# Reading a Helical Interface: A Minibinder on a Hemerythrin-like Domain

The target is a hemerythrin-like domain-containing protein from Gammaproteobacteria. The chosen site poses a mixed chemical problem: greasy and aromatic side chains lie along its helices, with positively charged arginine and lysine residues among them and a few acidic residues nearby. A binder must cover the greasy surface while giving the charged groups suitable partners. The starting design is an 82-residue helical minibinder.

Target sequence: MTYDPVQWNPSFEIGLQVIDKEHEGLLVRLNALIELLAADAPPADWLPELDRLITEVADHFAHEEQIMDNIAYPGYMAHRQQHQHLLQEVAQFRDKIAAENTMEDTLSTVRFLKFWVLKHMVQEDSKIGQHIKRGLPADTQ

Starting binder sequence: MSEKEKPSKKEVEETLELAQKLLEKYSDDEILAKMLQMFIDMLEAIRDDDELLSKIEKELFDNMLSDILEEVAAVEKRRAAQ

Computed backbone of the complex, before any changes:
Amino acid sequence: MTYDPVQWNPSFEIGLQVIDKEHEGLLVRLNALIELLAADAPPADWLPELDRLITEVADHFAHEEQIMDNIAYPGYMAHRQQHQHLLQEVAQFRDKIAAENTMEDTLSTVRFLKFWVLKHMVQEDSKIGQHIKRGLPADTQ
Amino acid sequence: MSEKEKPSKKEVEETLELAQKLLEKYSDDEILAKMLQMFIDMLEAIRDDDELLSKIEKELFDNMLSDILEEVAAVEKRRAAQ
Repeated sequence: MTYDPVQWNPSFEIGLQVIDKEHEGLLVRLNALIELLAADAPPADWLPELDRLITEVADHFAHEEQIMDNIAYPGYMAHRQQHQHLLQEVAQFRDKIAAENTMEDTLSTVRFLKFWVLKHMVQEDSKIGQHIKRGLPADTQ
Repeated sequence: MSEKEKPSKKEVEETLELAQKLLEKYSDDEILAKMLQMFIDMLEAIRDDDELLSKIEKELFDNMLSDILEEVAAVEKRRAAQ
């Protein structure tokens, strides 16, 4: 891994290039959505972006889970449970937005999701990369 | 330049103390309390693991703190409107 001046934060890289790129993309989308909401953009502008974000988070979790399964990651079940819990909370929130369409609650929830993603990347996803480095000889990488 | 700066251990500890006080004060706001708990968990991890701390850039650290303070301001604005 090498530092890149345009790279958002090297500490979020977990040693798997594809997963690291997905993390970068999620953070870019999260920040863009927060900017739209903070600028009081109308729902027509930010609702599609929220729905894209939710889909991308789910797709990212599925990809991570496949990697964890492929390498028999010991923390697989606990890590997957964290993913399932977040997706359930996000789905409940999305239903509330459809019923009430309130921007202030949406901004707070997207900030919550940003914090969840950042914490999860720093603490849990980095462990996957460490396991791969520790458990795989150079000829299997 | 700020992209290469790291938060000091003193900054992490001071921010952790602030976050803990904020959690006590805002424990009744579900979203803010959850954000604060996640922030506290992360701050404790980087306080206790120099390798993790070395990976956190100061700009990211400051952005997270700014997000917390903006959410606190939003909660206070909502309470004042009641």

Both the structures and the binding effects described here were computed from models; none has been tested in the laboratory.

In the starting model, binder helix 2 laid Met35, Met38 and Phe39 against target Phe112, Phe115 and Trp116. Binder helix 4 brought Leu60 and Met64 to target Leu118, and set the acidic residues Asp67, Glu70 and Glu71 near target Lys114 and Arg111. Each step below changed the current lead, which at first was this starting design.

## Step 1: E71D

Binder Glu71, on helix 4, hydrogen-bonded to and packed against target Ser108, and formed a salt bridge with target Arg111. The mutation kept the negative charge but shortened the side chain.

The predicted effect was strongly negative, so the starting design remained the current lead. Asp71 kept the salt bridge with Arg111 but lost both contacts with Ser108. The shorter side chain probably could not serve both target residues at once.

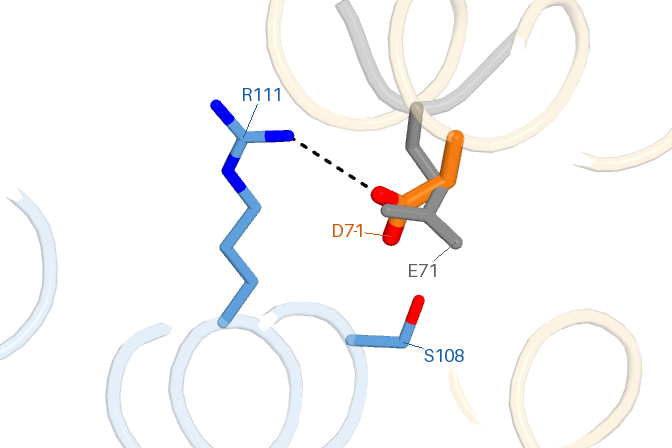
Close-up of E71D near target Ser108 and Arg111, with the old side chain in gray, the new one in orange and the target's residues in blue. Here and below, any dashes link polar atoms that lie close in one sampled model; only those that persist from model to model count as bonds in the text.

## Step 2: M35Q/K55D

Binder Met35, on helix 2, packed against target Arg111, Phe112 and Phe115. Lys55, on helix 3, had no lasting target contact. The two mutations put a polar amide at position 35 and reversed the charge at position 55.

Together they had a strongly negative predicted effect, and the lead was unchanged. The model no longer placed the binder reliably, leaving no new contacts to interpret. A polar side chain facing two phenylalanines is a plausible cause, but the pair was not tested separately.

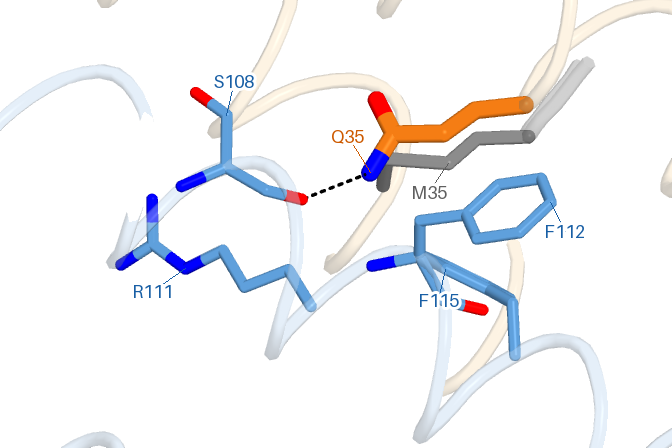
Close-up of M35Q, with target Ser108, Arg111, Phe112 and Phe115.

## Step 3: K4I

Lys4 sat in a loop near the start of the binder and made no steady contact with the target. The mutation exchanged a charged side chain for a greasy one.

The predicted effect was neutral, and the starting design stayed in place as the lead. Ile4 made no steady contact either, which fits a position that contributes little to the interface.

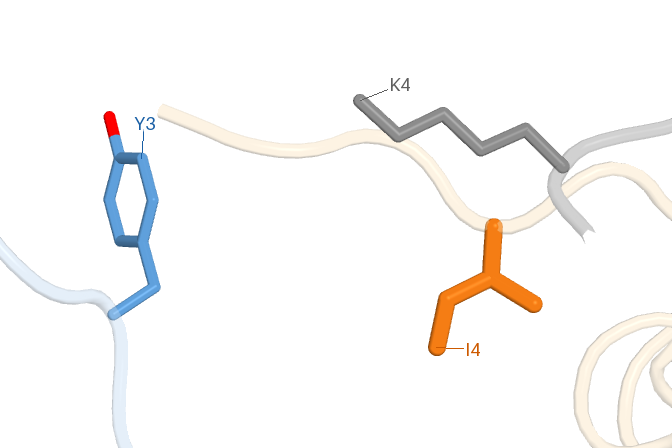
Close-up of K4I, with target Tyr3.

## Step 4: D41A/I68H

Binder Asp41, on helix 2, packed against target Lys119, while its backbone hydrogen-bonded to target Gln123. Ile68, on helix 4, packed against target Phe115. One mutation removed an acidic side chain; the other replaced a greasy one with a more polar ring.

This pair's predicted effect was strongly negative, and it was not carried forward. Ala41 only grazed Gln123, whereas His68 still packed against Phe115. Met42 gained Phe115, but Ala45 lost Gln123. Losing the negative charge beside Lys119 may have hurt, though the share due to each mutation is unknown.

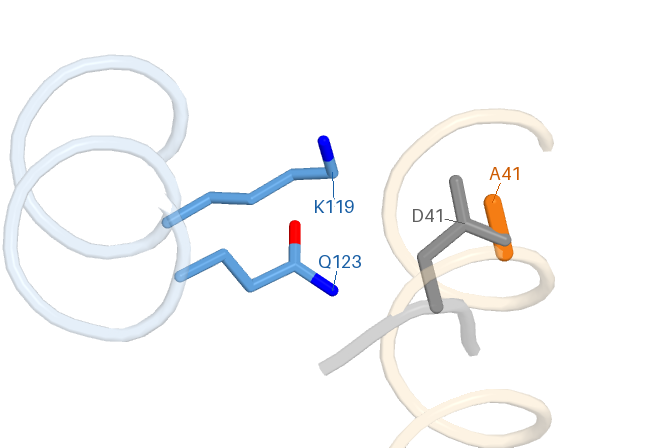
Close-up of D41A, with target Lys119 and Gln123.

## Step 5: E71L

Position 71 was changed again, still from the starting Glu71 with its contacts to target Ser108 and Arg111. This time a greasy side chain of similar size replaced the acid.

Again the predicted effect was strongly negative, and the lead did not change. Leu71 kept only a faint touch on Ser108, and the salt bridge with Arg111 was gone. Leucine can neither pair with a positive charge nor hydrogen-bond through its side chain, which likely explains the loss.

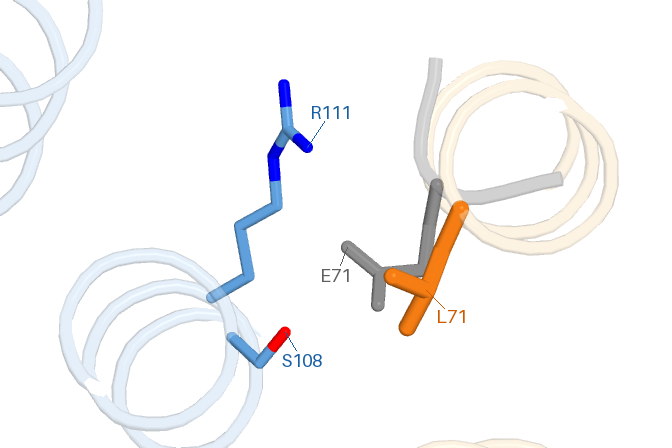
Close-up of E71L, with target Ser108 and Arg111.

## Step 6: A74D

Binder Ala74 lay on helix 4, one turn beyond Glu70, and had no steady target contact. The mutation introduced a negative charge there.

The predicted effect was positive, and A74D became part of the current lead. Asp74 formed a salt bridge with target Arg111, a likely source of the gain. It came despite the loss of two contacts with target Gln123: the backbone hydrogen bond from Asp41 and the packing of Ala45.

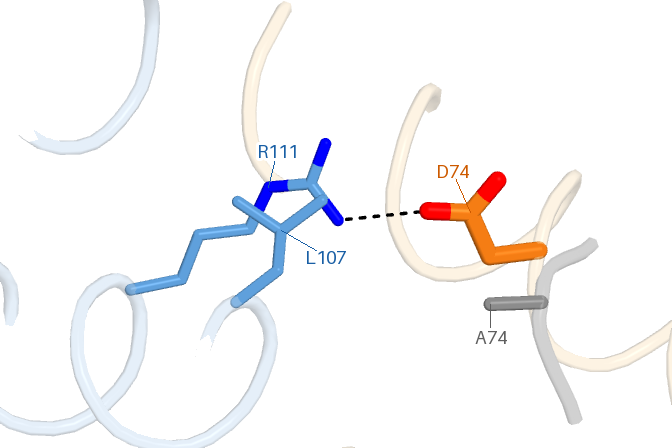
Close-up of A74D, with target Leu107 and Arg111.

## Step 7: K34Y/M38E

In the new lead, binder Lys34 packed against target Phe112. Met38, one turn along helix 2, covered target Phe112, Phe115, Trp116 and Lys119. The mutations placed an aromatic ring at position 34 and an acid at position 38.

The predicted effect of the pair was strongly negative; the lead with Asp74 was retained. Tyr34 hydrogen-bonded to His85 and Glu89, and Glu38 gained a salt bridge with Lys119, but Glu38 lost both phenylalanines. The binder also shifted, and Met64 let go of Leu118. A charged side chain is probably a poor substitute for methionine on this aromatic surface, although the combined change cannot prove it.

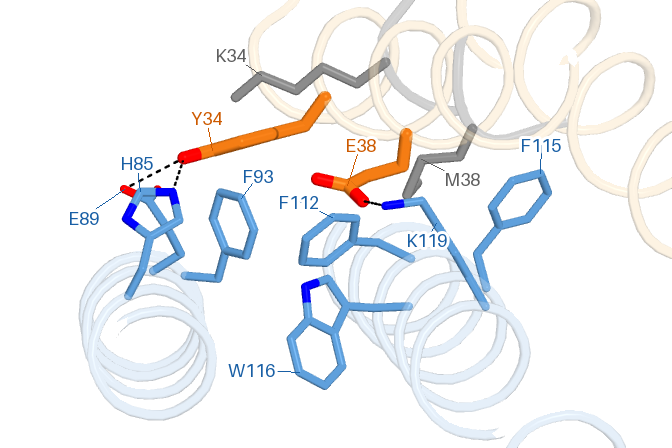
Close-up of M38E and K34Y, with target His85, Glu89, Phe93, Phe112, Phe115, Trp116 and Lys119.

## Step 8: F39Q/D49E

Binder Phe39, on helix 2, packed against target Phe115. Asp49, in a loop, only brushed target Ser126 and Gln130. The mutations replaced the aromatic ring with a polar amide and lengthened the acid.

Here too the predicted effect was strongly negative, and neither mutation was kept. Gln39 still packed against Phe115, while Glu49 had no steady contact. Loss of a greasy, aromatic partner for Phe115 is the likelier reason, but the two mutations were not separated.

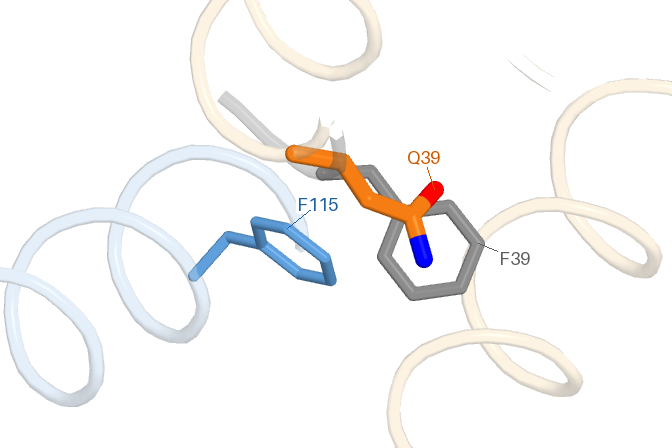
Close-up of F39Q, with target Phe115.

## Step 9: E70L/R78N

Binder Glu70 formed a salt bridge with target Arg111, and Arg78, farther along helix 4, made slight contact with target Ser108. The mutations removed a charge at each position.

The predicted effect was negative, so the lead stood. Leu70 touched Arg111 only faintly, and Asn78 made a similarly weak contact with Glu104. Losing an acidic partner for Arg111 may account for the result, even with Glu71 and Asp74 nearby; any contribution from R78N remains unresolved.

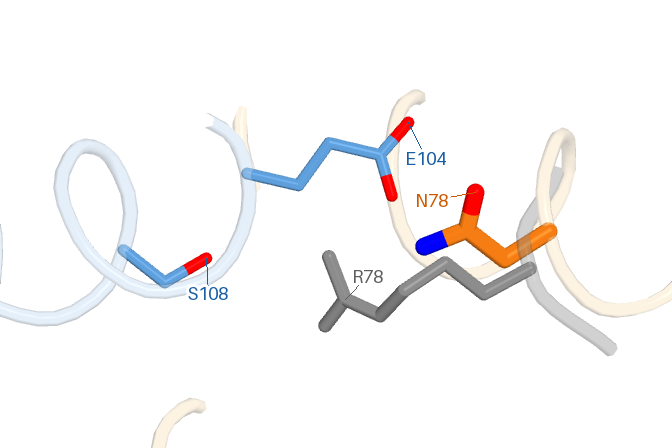
Close-up of R78N, with target Glu104 and Ser108.

## Step 10: D67Q

Binder Asp67, on helix 4, formed a salt bridge with target Lys114 and packed against both Lys114 and Phe115. The mutation supplied a longer but uncharged side chain.

The predicted effect was strongly negative, and Asp67 remained in the lead. Gln67 still packed against Lys114 but lost the salt bridge and Phe115. Elsewhere, Met42 gained Gln123 while Asp41 lost Lys119. A neutral amide probably could not replace the charge pairing with Lys114.

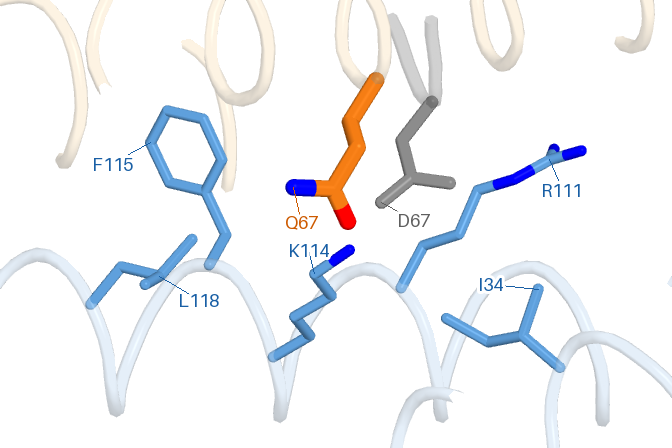
Close-up of D67Q, with target Ile34, Arg111, Lys114, Phe115 and Leu118.

## Step 11: L52F/R78L

Binder Leu52, on helix 3, packed against target Val122 and Ser126. Arg78 again had only a slight contact with Ser108. Both mutations introduced greasy side chains, one of them a bulky aromatic.

The result was a negative predicted effect, with no change of lead. Phe52 packed against Val122 and Gln123, and Leu78 against Glu104. The whole binder shifted: Lys34 gained a salt bridge with Glu89, but Asp41 lost Lys119, Met42 lost Val122 and Asn63 lost a hydrogen bond to Lys114. The larger ring may have fitted poorly, but the pairing and the shift leave the cause open.

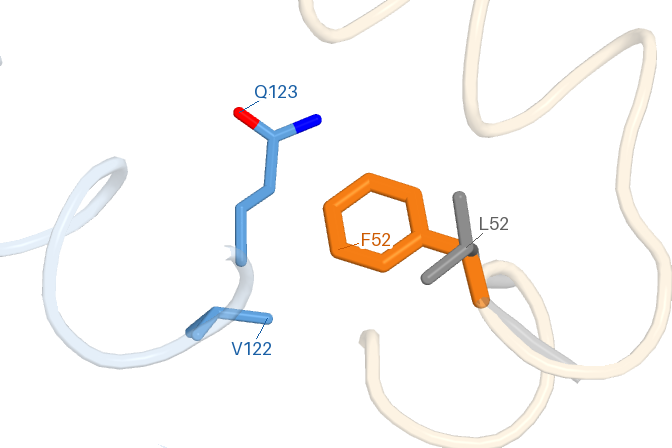
Close-up of L52F, with the old binder laid onto the new pose and target Val122 and Gln123 shown.

## Step 12: L60R/E71R

Binder Leu60, at the beginning of helix 4, packed against target Leu118. Glu71 still held its contacts with Ser108 and Arg111. Both positions received a long, positively charged side chain.

The predicted effect was strongly negative, and the pair was set aside. Arg60 formed a salt bridge with Glu24 and packed against Leu27 and Leu118. Arg71 paired with Glu104 and kept a hydrogen bond to Ser108, but it lost the salt bridge with Arg111. Placing like charges near each other at position 71 is a likely problem; the effect of L60R alone is unknown.

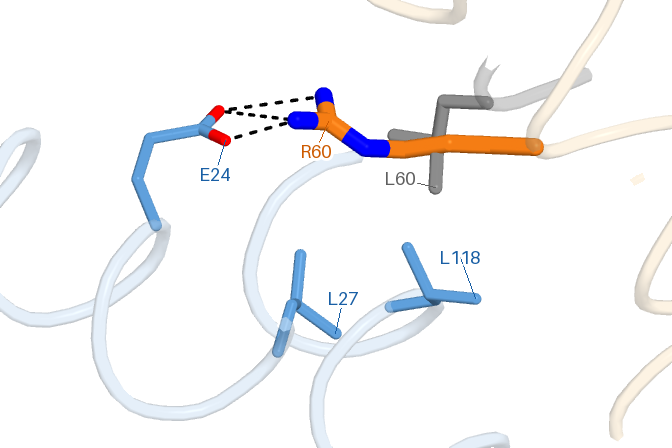
Close-up of L60R, with target Glu24, Leu27 and Leu118.

## Step 13: I31R

Binder Ile31, near the start of helix 2, packed against target Ser108. The mutation replaced this compact greasy side chain with a long, charged one.

The predicted effect was strongly negative, leaving Ile31 in the lead. Arg31 hydrogen-bonded to Thr109 and packed against Phe112, but gave up Ser108. It found no acidic partner, so its charge was probably poorly compensated.

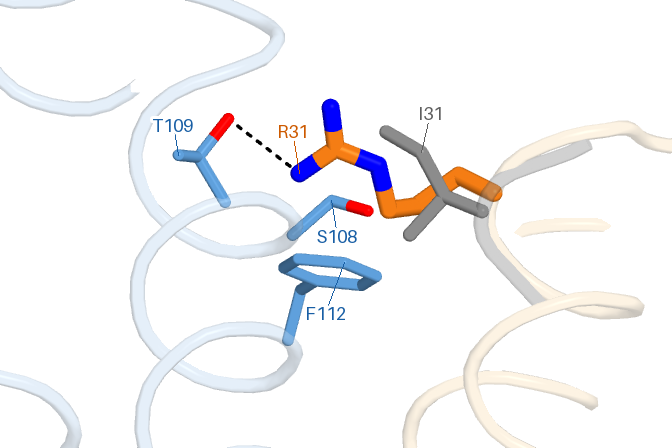
Close-up of I31R, with target Ser108, Thr109 and Phe112.

## Step 14: L52T

Leu52 still packed against target Val122 and Ser126 in the lead. This mutation made the side chain smaller and more polar.

A negative predicted effect followed, and the lead kept Leu52. Thr52 had no steady target contact, and Met42 lost Val122, although Lys34 gained a salt bridge with Glu89. The reduced greasy contact around Val122 likely outweighed that gain.

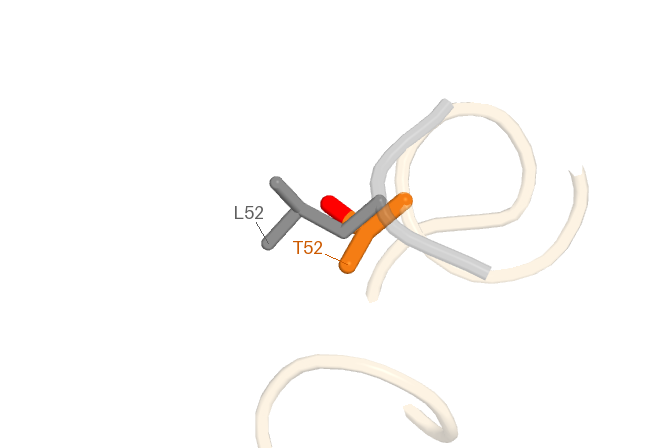
Close-up of L52T, with the old binder laid onto the new pose and no target residue close enough to be drawn.

## Step 15: I56A

Binder Ile56, in the loop before helix 4, packed against target Val122. The mutation trimmed it to a much smaller greasy side chain.

The predicted effect was negative, so Ile56 was retained. In a shifted pose, Ala56 touched Ser11, Phe12 and Val122. Lys34 gained a salt bridge with Glu89, while Asp41 lost Lys119, Met42 lost Val122 and Asn63 lost its hydrogen bond to Lys114. The smaller side chain may cover less greasy surface, but these mixed contacts do not settle the reason.

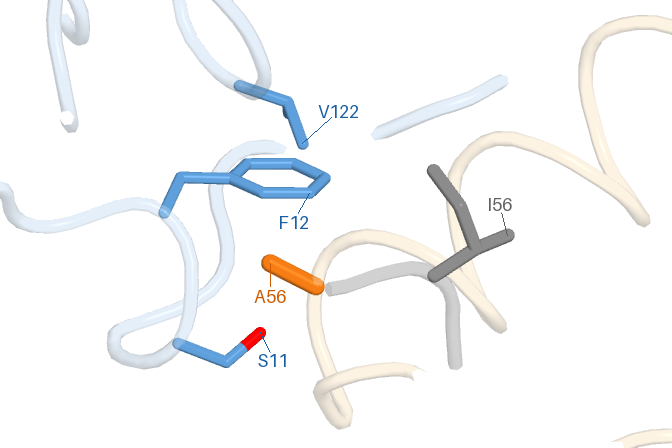
Close-up of I56A, with the old binder laid onto the new pose and target Ser11, Phe12 and Val122 shown.

## Step 16: D41N

In the lead, binder Asp41 packed against target Lys119. The mutation removed its negative charge while nearly preserving its size.

The predicted effect was negative, and Asp41 stayed. Asn41 still packed against Lys119, so contact alone did not explain the loss. The missing attraction between opposite charges is the likely reason.

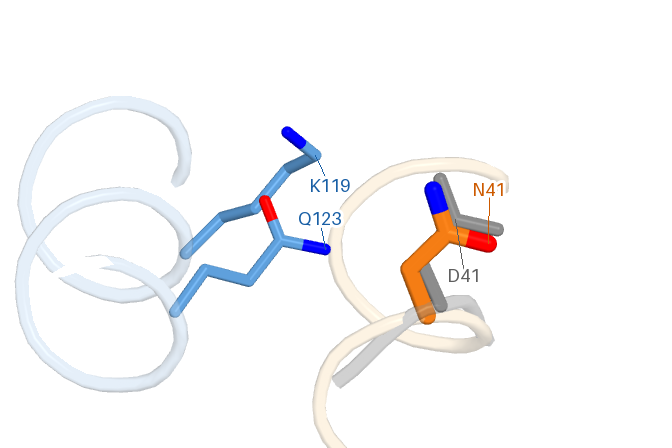
Close-up of D41N, with target Lys119 and Gln123.

## Step 17: K55E

Binder Lys55, on helix 3, lightly touched target Asp125. The mutation reversed its charge.

The predicted effect was negative, and the lead remained unchanged. Glu55 had no steady target contact, although the backbone of Asp41 regained a hydrogen bond to Gln123. An acid near Asp125 would be expected to face repulsion, a reasonable explanation for the loss.

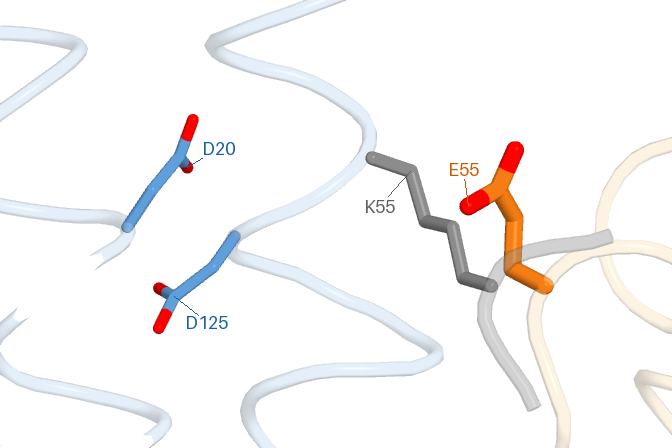
Close-up of K55E, with target Asp20 and Asp125.

## Step 18: M35I/M42I

Binder Met35 packed against target Arg111, Phe112 and Phe115. Met42, two turns farther along helix 2, packed against Leu118 and Val122. Both mutations replaced a flexible greasy side chain with a branched, less flexible one.

The predicted effect was positive, and both mutations entered the lead. Ile35 kept all three contacts; Ile42 kept its two and added Lys119. Asp41 also gained a salt bridge with Lys119. Stiffer greasy side chains may suit these places, but the separate contributions are unknown.

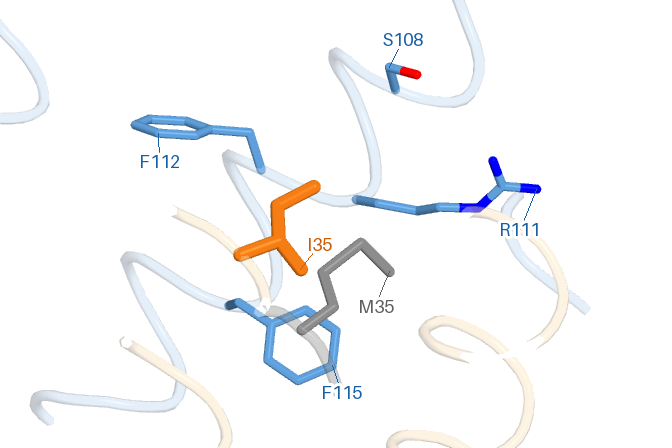
Close-up of M35I, with target Ser108, Arg111, Phe112 and Phe115.

## The final design

The last lead was the best overall. It combined A74D with M35I/M42I, and its predicted effect relative to the starting design was strongly positive.

Final binder sequence: MSEKEKPSKKEVEETLELAQKLLEKYSDDEILAKILQMFIDILEAIRDDDELLSKIEKELFDNMLSDILEEVADVEKRRAAQ

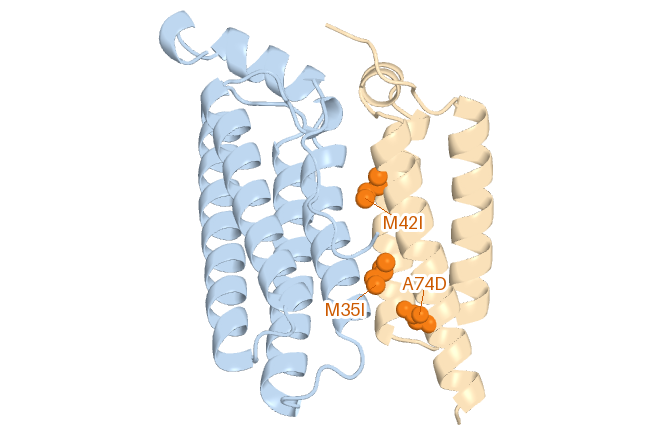
The whole final complex, with the target in pale blue, the binder in pale orange and the side chains that differ from the start as orange spheres.

## What this target wants from a binder

The predictions favor a greasy core on binder helix 2. Positions 35, 38, 39 and 42 cover target Phe112, Phe115, Trp116, Leu118 and Val122. Isoleucine at 35 and 42 was favored as a pair, while methionine at 38 and phenylalanine at 39 remained in the best design. Polar or charged replacements at 35, 38 and 39 accompanied losses, though always alongside another mutation. Ile31 is also best kept greasy rather than changed to arginine.

Around Val122, the predictions favor leucine at 52 over threonine and isoleucine at 56 over alanine. Phenylalanine at 52 also fared worse, but only in a pair.

Charge must match its surroundings. Asp41 suits target Lys119, and Asp67 suits Lys114; neutral amides at either position were unfavorable. Glu71 deserves particular care: it reaches Ser108 and pairs with Arg111, and no tested replacement served as well. Asp74 adds another partner for Arg111, while Glu70 appears useful with less certainty. Lysine is preferred over glutamate at 55, near acidic Asp125.

The broad advice is to keep the central greasy surface covered, place acids beside the target's basic residues, and avoid putting like charges together. Extra acid near Arg111 calls for restraint, because Glu71 and Asp74 already lie close to target Asp105. A new contact is not enough by itself: several mutations gained one and were still predicted to bind less well.